Substitutions in a nanobody against Paenibacillus 2-haloalkanoic acid dehalogenase

Target, 2-haloalkanoic acid dehalogenase (possibly a single domain): MLIDQAKEVVTVLRKKYKTGLITNGKTNIQYGKIDQIGMRNDFDIIIVSEEAGVKKPDPSIFEMACTALDVRSEECIYIGDHPMNDIEGAFRAGMETIWMQANQPWQDGLTAKPLHTIDQLSKLKELL

Starting nanobody (both chains are numbered sequentially): EVQLVESGGGLVQAGGSLRLSCVASGIKLNKFMMAWYRQPPGNERDWVATIFDDKGGYADSVKGRFTVSRDNAKNTLYLQMNSLEPEDTATYYCWDNLRRIWGQGTLVTVSS

Modelled complex:
């Protein structure tokens, strides 16, 4: 159900934006998941932390995505649900952020200031 | 048609060196993230090294012994493997992150 929203949202946003996926995990496992949901071709770049040799929230992994897409970090919006790994990590790398609220509470001591906070991926079609 | 073809594998004594090549056709390697993986007999593929732009990243097990590089003029990715150990025995694959393409692999056997 929620996976269907992700594919629809990415399809719409790709008409206007370069798209990327950054995921922490093992290469074979993460690409297997992406293939199972049919989204392998929906992203201009996919970076898996094992393959990259570095993981979120290290700014290096976000910088790799920007270089691959030939954009500056300041031109990017990162959407994620993990306050530290996704939002603080991307913010420290120089990106704007949108926090997708899920089961992860916001953590004390984080410096990121998300541009938006959402509870449904479909909201991205309205905000972007 | 996009293809990756590895070569340079073979039998080598412990402590020896090999250089693997991965020649790409149908794509240019100059800005893309490329990687080497290896699959030891009976095991899953393990990440070895990645090159992104002019920087290389390495698995802990190979740091200081292996060097990844590329020659954009020859459209070729390299893996220089020094101080080889029997645990380095595996089929080595190159990987194109953008195209999601594996090469066919080249076998490296390190004897004690």
């Amino acid at each position: 159900m929620l996976i269907d929203q992700a594919k629809e949202v990415v399809t719409v946003l790709r008409k206007k934006y370069k798209t990327g996926l950054i995921t922490n995990g093992k290469t074979n496992i993460q690409y297997g998941k992406i293939d199972q949901i049919g989204m392998r071709n929906d992203f201009d770049i996919i970076i898996v932390s094992e393959e990259a040799g570095v993981k979120k929230p290290d700014p290096s992994i976000f910088e790799m995505a920007c270089t691959a897409l030939d954009v500056r970090s300041e031109e990017c919006i990162y959407i994620g649900d993990h306050p530290m790994n996704d939002i603080e990590g991307a913010f420290r790398a120089g990106m704007e952020t949108i926090w997708m609220q899920a089961n992860q509470p916001w953590q004390d001591g984080l410096t990121a200031k998300p541009l938006h906070t959402i509870d449904q991926l479909s909201k991205l079609k309205e905000l972007l | 048609e996009v293809q990756l073809v590895e070569s340079g594998g073979g039998l080598v004594q412990a402590g020896g060196s090999l250089r693997l090549s991965c020649v790409a056709s149908g794509i240019k390697l100059n800005k893309f993230m490329m990687a080497w993986y290896r699959q030891p007999p009976g095991n899953e593929r393990d990440w070895v090294a990645t090159i992104f732009d002019d920087k290389g990243g390495y698995a802990d097990s190979v740091k200081g012994r292996f060097t990844v590089s590329r020659d954009n003029a020859k459209n070729t990715l390299y893996l220089q493997m020094n101080s080889l150990e029997p645990e380095d025995t595996a089929t080595y694959y190159c990987w194109d992150n953008l195209r999601r393409i594996w090469g066919q692999g080249t076998l490296v056997t390190v004897s004690s």

All structures and statements about binding here come from computation, not experiment.

1. N97Y and R100T alter CDR3 of the starting nanobody, the initial reference, whose placement on the target is too uncertain to assign contacts. The pair is predicted to diminish binding. The mutant is not reliably placed either, so no structural reason can be given.

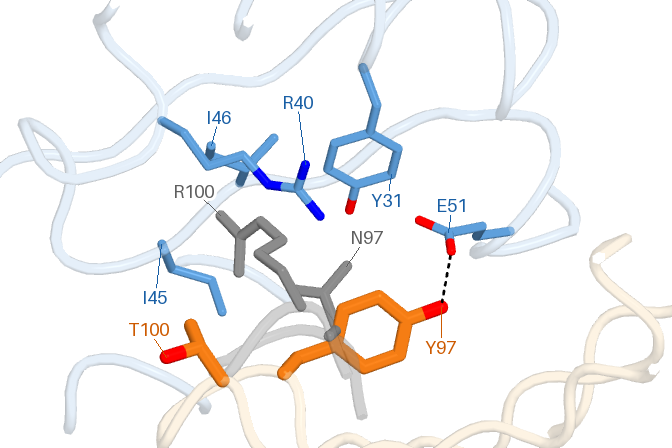
N97Y and R100T near target Tyr31, Arg40 and Glu51, with old side chains gray, new ones orange and target residues blue. Throughout, dashed lines are the polar contacts of just the one model drawn; the description keeps to bonds found in a majority of the models.

2. F52W enlarges a CDR2 ring and L98R adds a charge to CDR3, neither old residue having known contacts. Together they are predicted to diminish binding. Placement stays uncertain, and their effects cannot be separated.

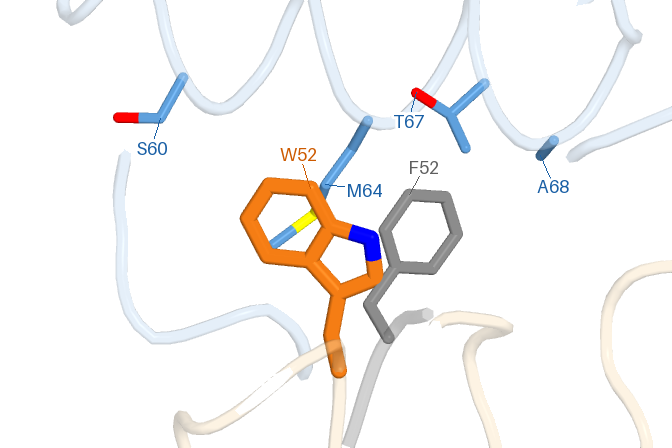
F52W with target Met64, Thr67 and Ala68.

3. M33R replaces a CDR1 methionine, likewise without assignable partners. Predicted binding diminishes. A charge may be unwelcome here, but the model offers no dependable contacts to support that idea.

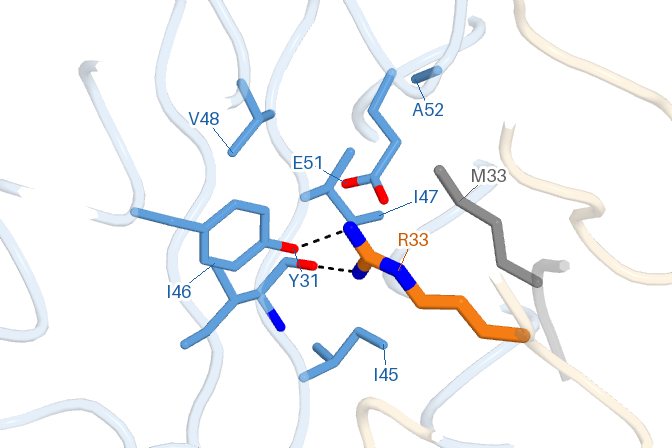
M33R with target Tyr31, Ile47, Glu51 and Ala52.

4. F52Y adds a hydroxyl in CDR2 and R100Q removes a charge from CDR3, where the old residues' contacts are unresolved. The combination is predicted to boost binding and becomes the reference. A credible complex emerges, with Tyr52 against target Met64 and Gln100 hydrogen-bonded to target Arg40. Glutamine may relieve repulsion between two arginines, although neither substitution can be credited alone.

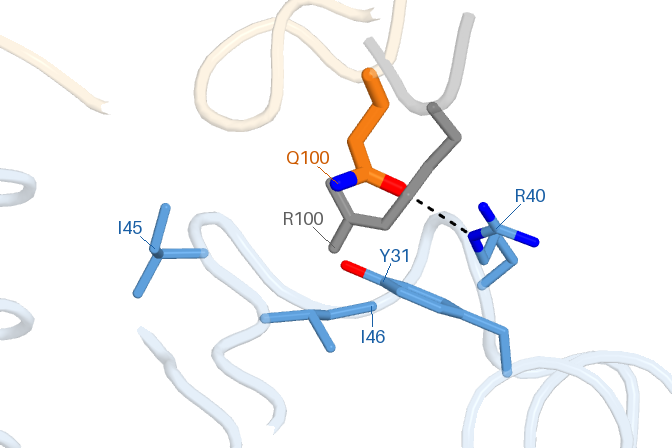
R100Q with target Tyr31, Arg40, Ile45 and Ile46.

5. Y52N removes the ring that rests on target Met64. This mutant is predicted to diminish binding, and its orientation becomes uncertain. A short amide probably covers the methionine poorly.

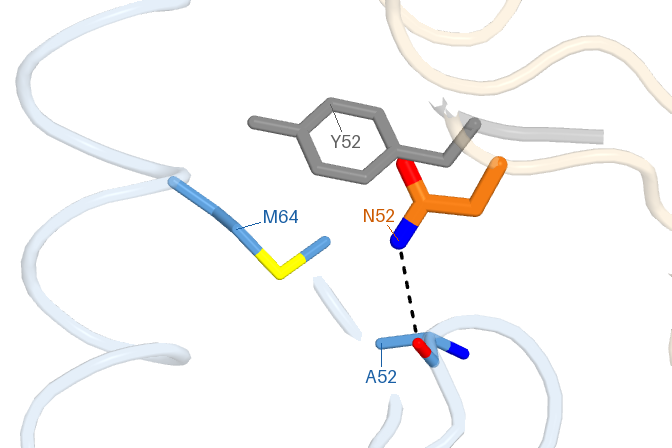
Y52N with target Ala52 and Met64.

6. L98F changes a CDR3 leucine that only grazes target Asp44, Ile45 and Ala68. Predicted binding diminishes sharply, leaving no well-defined complex. The light contact need not imply spare room, and a rigid ring may crowd the loop.

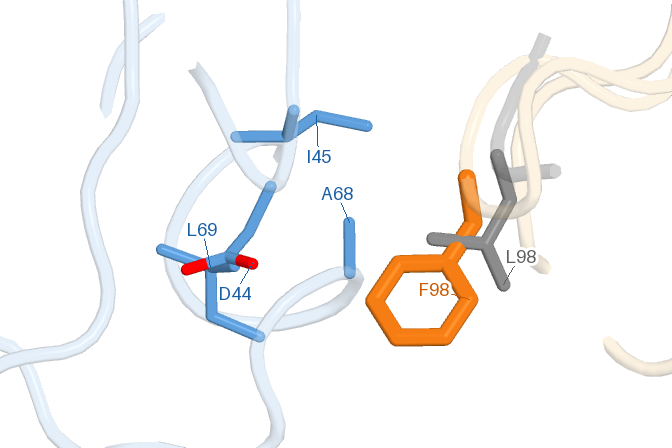
L98F with target Asp44, Ile45, Ala68 and Leu69.

7. Y52V is paired with N97K. In the reference, Tyr52 lies against target Met64, while Asn97 hydrogen-bonds to target Tyr31, Glu51 and the backbone of Ile46. The pair is predicted to diminish binding greatly, and no reliable placement remains. Valine has little reach, and lysine cannot both donate and accept hydrogen bonds as an amide does, so either could be responsible.

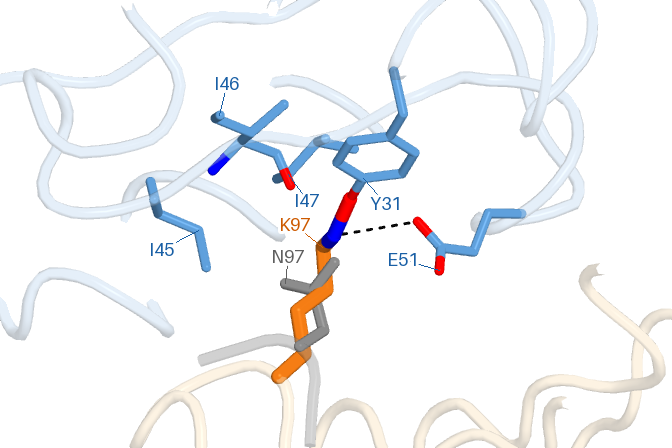
N97K with target Tyr31, Ile46 and Glu51.

8. W95L replaces the CDR3 tryptophan that hydrogen-bonds to target Glu51. Binding is predicted to diminish steeply, and the nanobody loses its defined position. Leucine lacks both the indole NH donor and the broad ring, and either loss may matter.

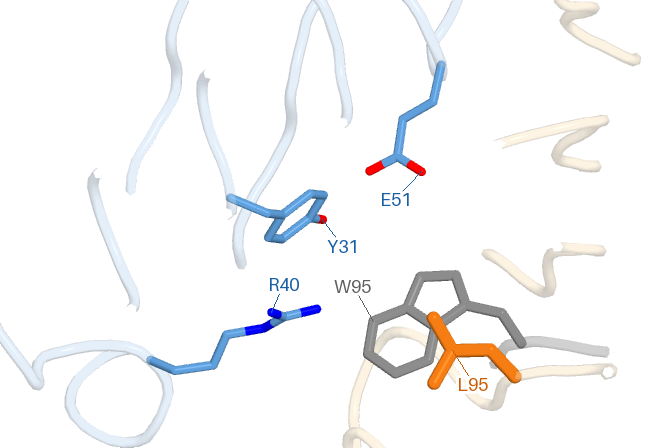
W95L with target Tyr31, Arg40 and Glu51.

9. L98W puts an indole where leucine brushes target Asp44, Ile45 and Ala68. It is predicted to diminish binding severely, with no trustworthy arrangement of the chains. Taken with L98F, this suggests little tolerance for aromatic bulk.

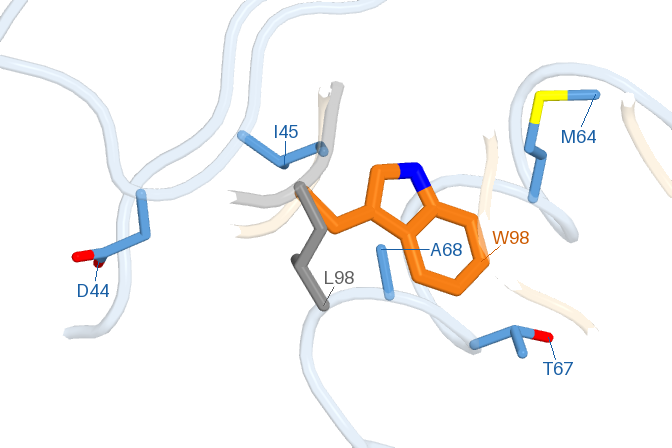
L98W with target Asp44, Ile45, Met64 and Ala68.

10. Y52S and L98G shrink the residue on target Met64 and the one skirting target Asp44, Ile45 and Ala68. Predicted binding is greatly diminished, and the complex is unresolved. Lost nonpolar surface or a more flexible CDR3 could contribute, in unknown proportions.

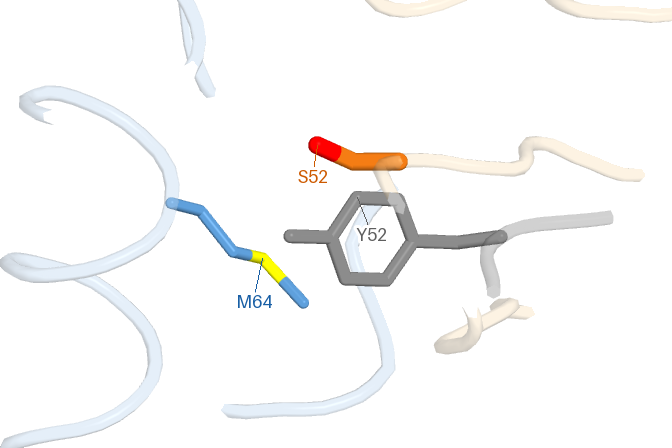
Y52S with target Met64.

11. Q100N shortens by one methylene the side chain hydrogen-bonded to target Arg40. The substitution is predicted to diminish binding and leaves the placement in doubt. Since the amide is retained, reach is the likely issue.

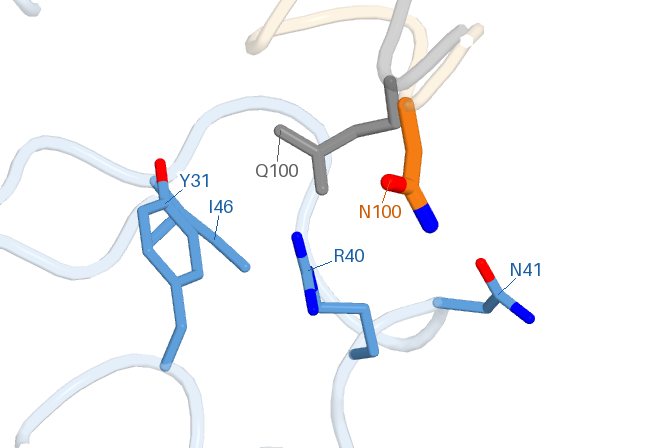
Q100N, laid onto the reference pose, with target Tyr31, Arg40 and Asn41.

12. G57A adds a methyl group to a CDR2 glycine with no consistent target contact. It is predicted to boost binding, and the mutant becomes the reference. Ala57 lightly meets target Glu51 and Gly53, and nanobody Met33 gains packing against target Met64. Alanine may steady the backbone, helping nearby residues settle.

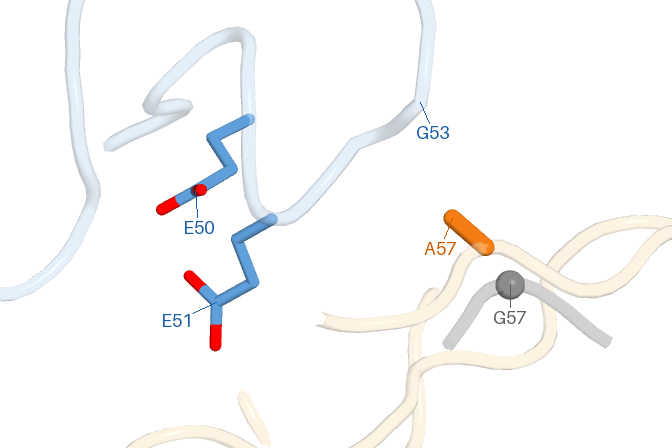
G57A with target Glu50, Glu51 and Gly53.

13. Y52H exchanges the phenol on target Met64 for an imidazole. Predicted binding is essentially unchanged, and the reference keeps tyrosine. His52 also rests on the methionine, suggesting that a smaller flat, polar ring suffices.

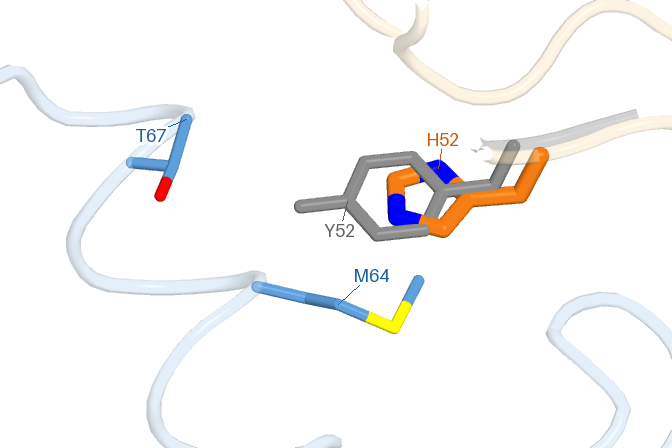
Y52H with target Met64 and Thr67.

14. N30S alters a CDR1 residue that has no lasting contact with the target. The model predicts a boost in binding, and this mutant is the new reference. Ser30 makes no steady contact either, but nanobody Met33 trades packing on target Glu51 for target Ile47, a better nonpolar match. The benefit may therefore be indirect, through the shape of CDR1.

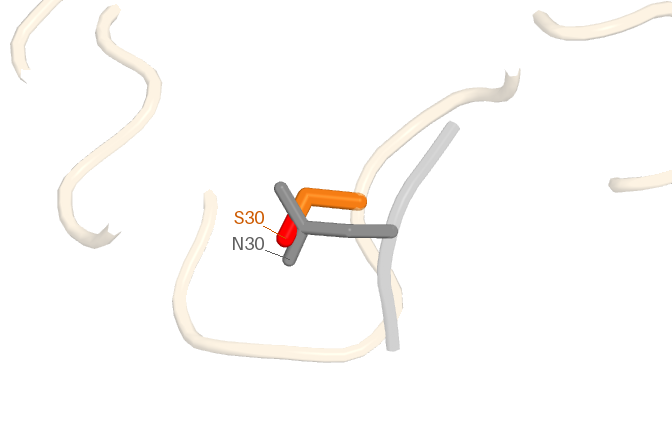
N30S, with no target residue close enough to draw.

15. M33Y replaces the methionine nestled against target Ile47, Ala52 and Met64. Binding is predicted to diminish. Tyr33 keeps the Ala52 and Met64 contacts, loses Ile47, and both packs against and hydrogen-bonds to target Glu51. The added bond evidently does not compensate, perhaps because a large ring fits this patch poorly.

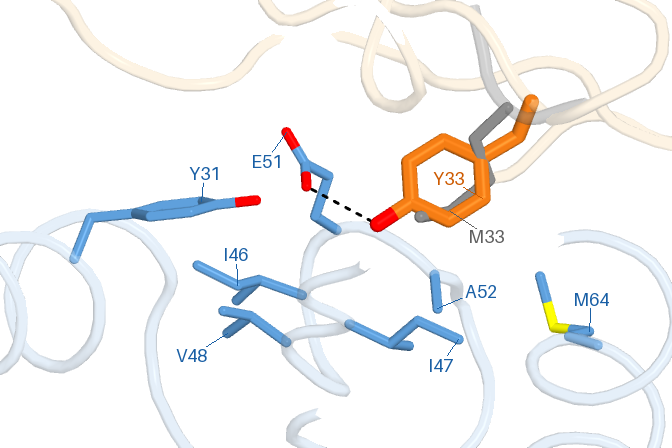
M33Y with target Ile47, Glu51, Ala52 and Met64.

16. Y52R puts a long, charged side chain in place of the ring on target Met64. It is predicted to diminish binding sharply. Arg52 still packs there and hydrogen-bonds to the backbone of target Ala52. Elsewhere, the nanobody Trp47 backbone bonds to target Asn28, and Leu98 packs on target Ala68. However, Met33 leaves target Ile47, and both Trp95 and Asn97 lose their bonds to target Glu51. The nanobody appears to shift, trading central contacts for less useful ones.

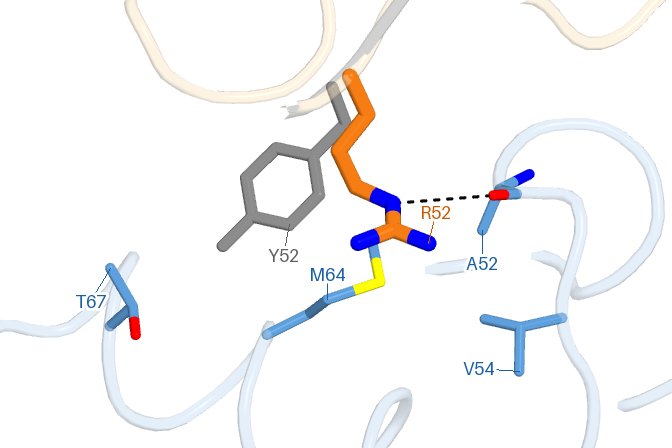
Y52R with target Ala52, Val54, Met64 and Thr67.

17. M33I introduces a branched side chain where methionine contacts target Ile47, Ala52 and Met64. No appreciable change in binding is predicted, and methionine stays. Ile33 packs on target Glu51, Ala52 and Met64. It gives up Ile47 just as tyrosine does, so moderate size and aliphatic character seem more important than that one contact.

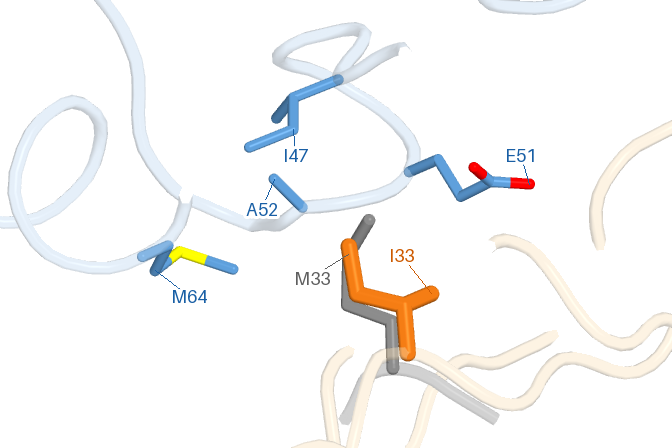
M33I with target Ile47, Glu51, Ala52 and Met64.

18. K28T removes a CDR1 charge that has no regular partner on the target. Predicted binding stays about level, and the reference stands. Thr28 is equally uninvolved, consistent with a position outside the interface.

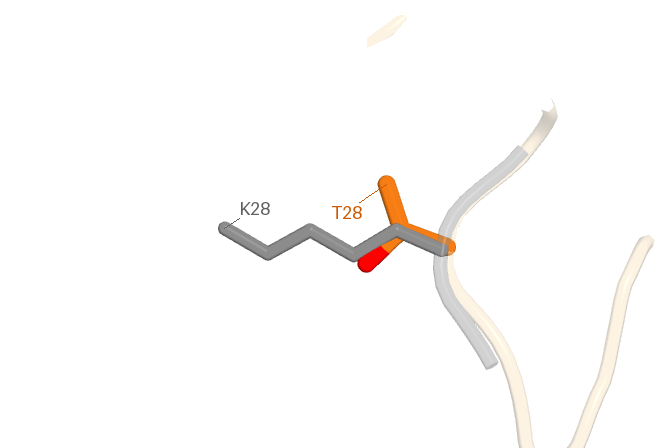
K28T, with no target residue near enough to show.

19. Y52V, this time alone, replaces the ring lying on target Met64. The mutant is predicted to diminish binding greatly. Val52 only skims the methionine, nanobody Phe32 loses target Ile47, and Met33 moves from target Ile47 and Met64 onto Glu51. The ring thus seems to support neighboring packing, and its loss might alone account for mutant 7.

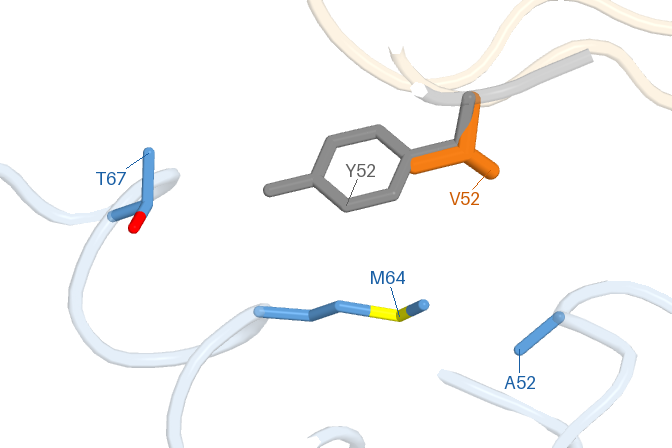
Y52V with target Ala52, Met64 and Thr67.

The best design is mutant 14, carrying N30S, F52Y, G57A and R100Q. It is predicted to bind far better than the starting nanobody, with moderate confidence in the modelled interface.

Final sequence: EVQLVESGGGLVQAGGSLRLSCVASGIKLSKFMMAWYRQPPGNERDWVATIYDDKGAYADSVKGRFTVSRDNAKNTLYLQMNSLEPEDTATYYCWDNLRQIWGQGTLVTVSS

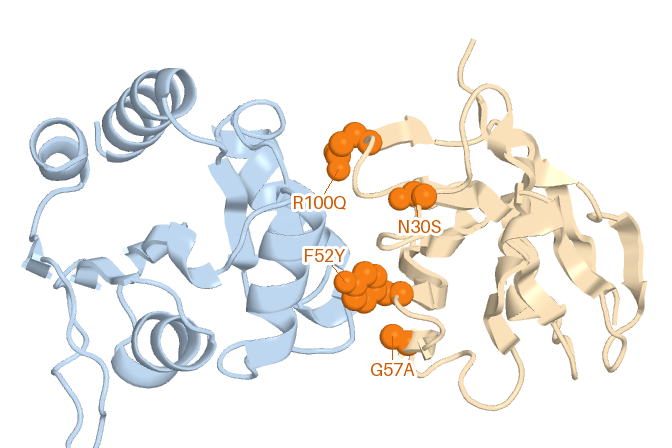
The final complex, with the target pale blue, the nanobody pale orange and side chains that differ from the start as orange spheres.

On this target, the predictions favor covering the nonpolar patch of Ile45, Ile47, Ala52, Met64 and Ala68. Nanobody Phe32 and Met33 do much of this, and position 33 accepts methionine or isoleucine better than tyrosine or arginine. Position 52 is best served by tyrosine or histidine against target Met64, rather than a short side chain or arginine.

They also favor a hydrogen-bond network around target Glu51. Trp95 and framework Tyr37 bond to it, Thr50 engages its backbone, and Asn97 links it with target Tyr31 and the Ile46 backbone. Framework Trp47 packs on target Thr27, Glu50 and Glu51. Of these nanobody residues, only Trp95 is tested alone, and leucine is a poor replacement. Opposite target Arg40, position 100 prefers a neutral amide with the reach of glutamine.

At the margins, the predictions favor Ala57, Ser30 and leucine rather than an aromatic ring at position 98. They argue against gaining a new hydrogen bond at the expense of the nonpolar fit or the Glu51 network.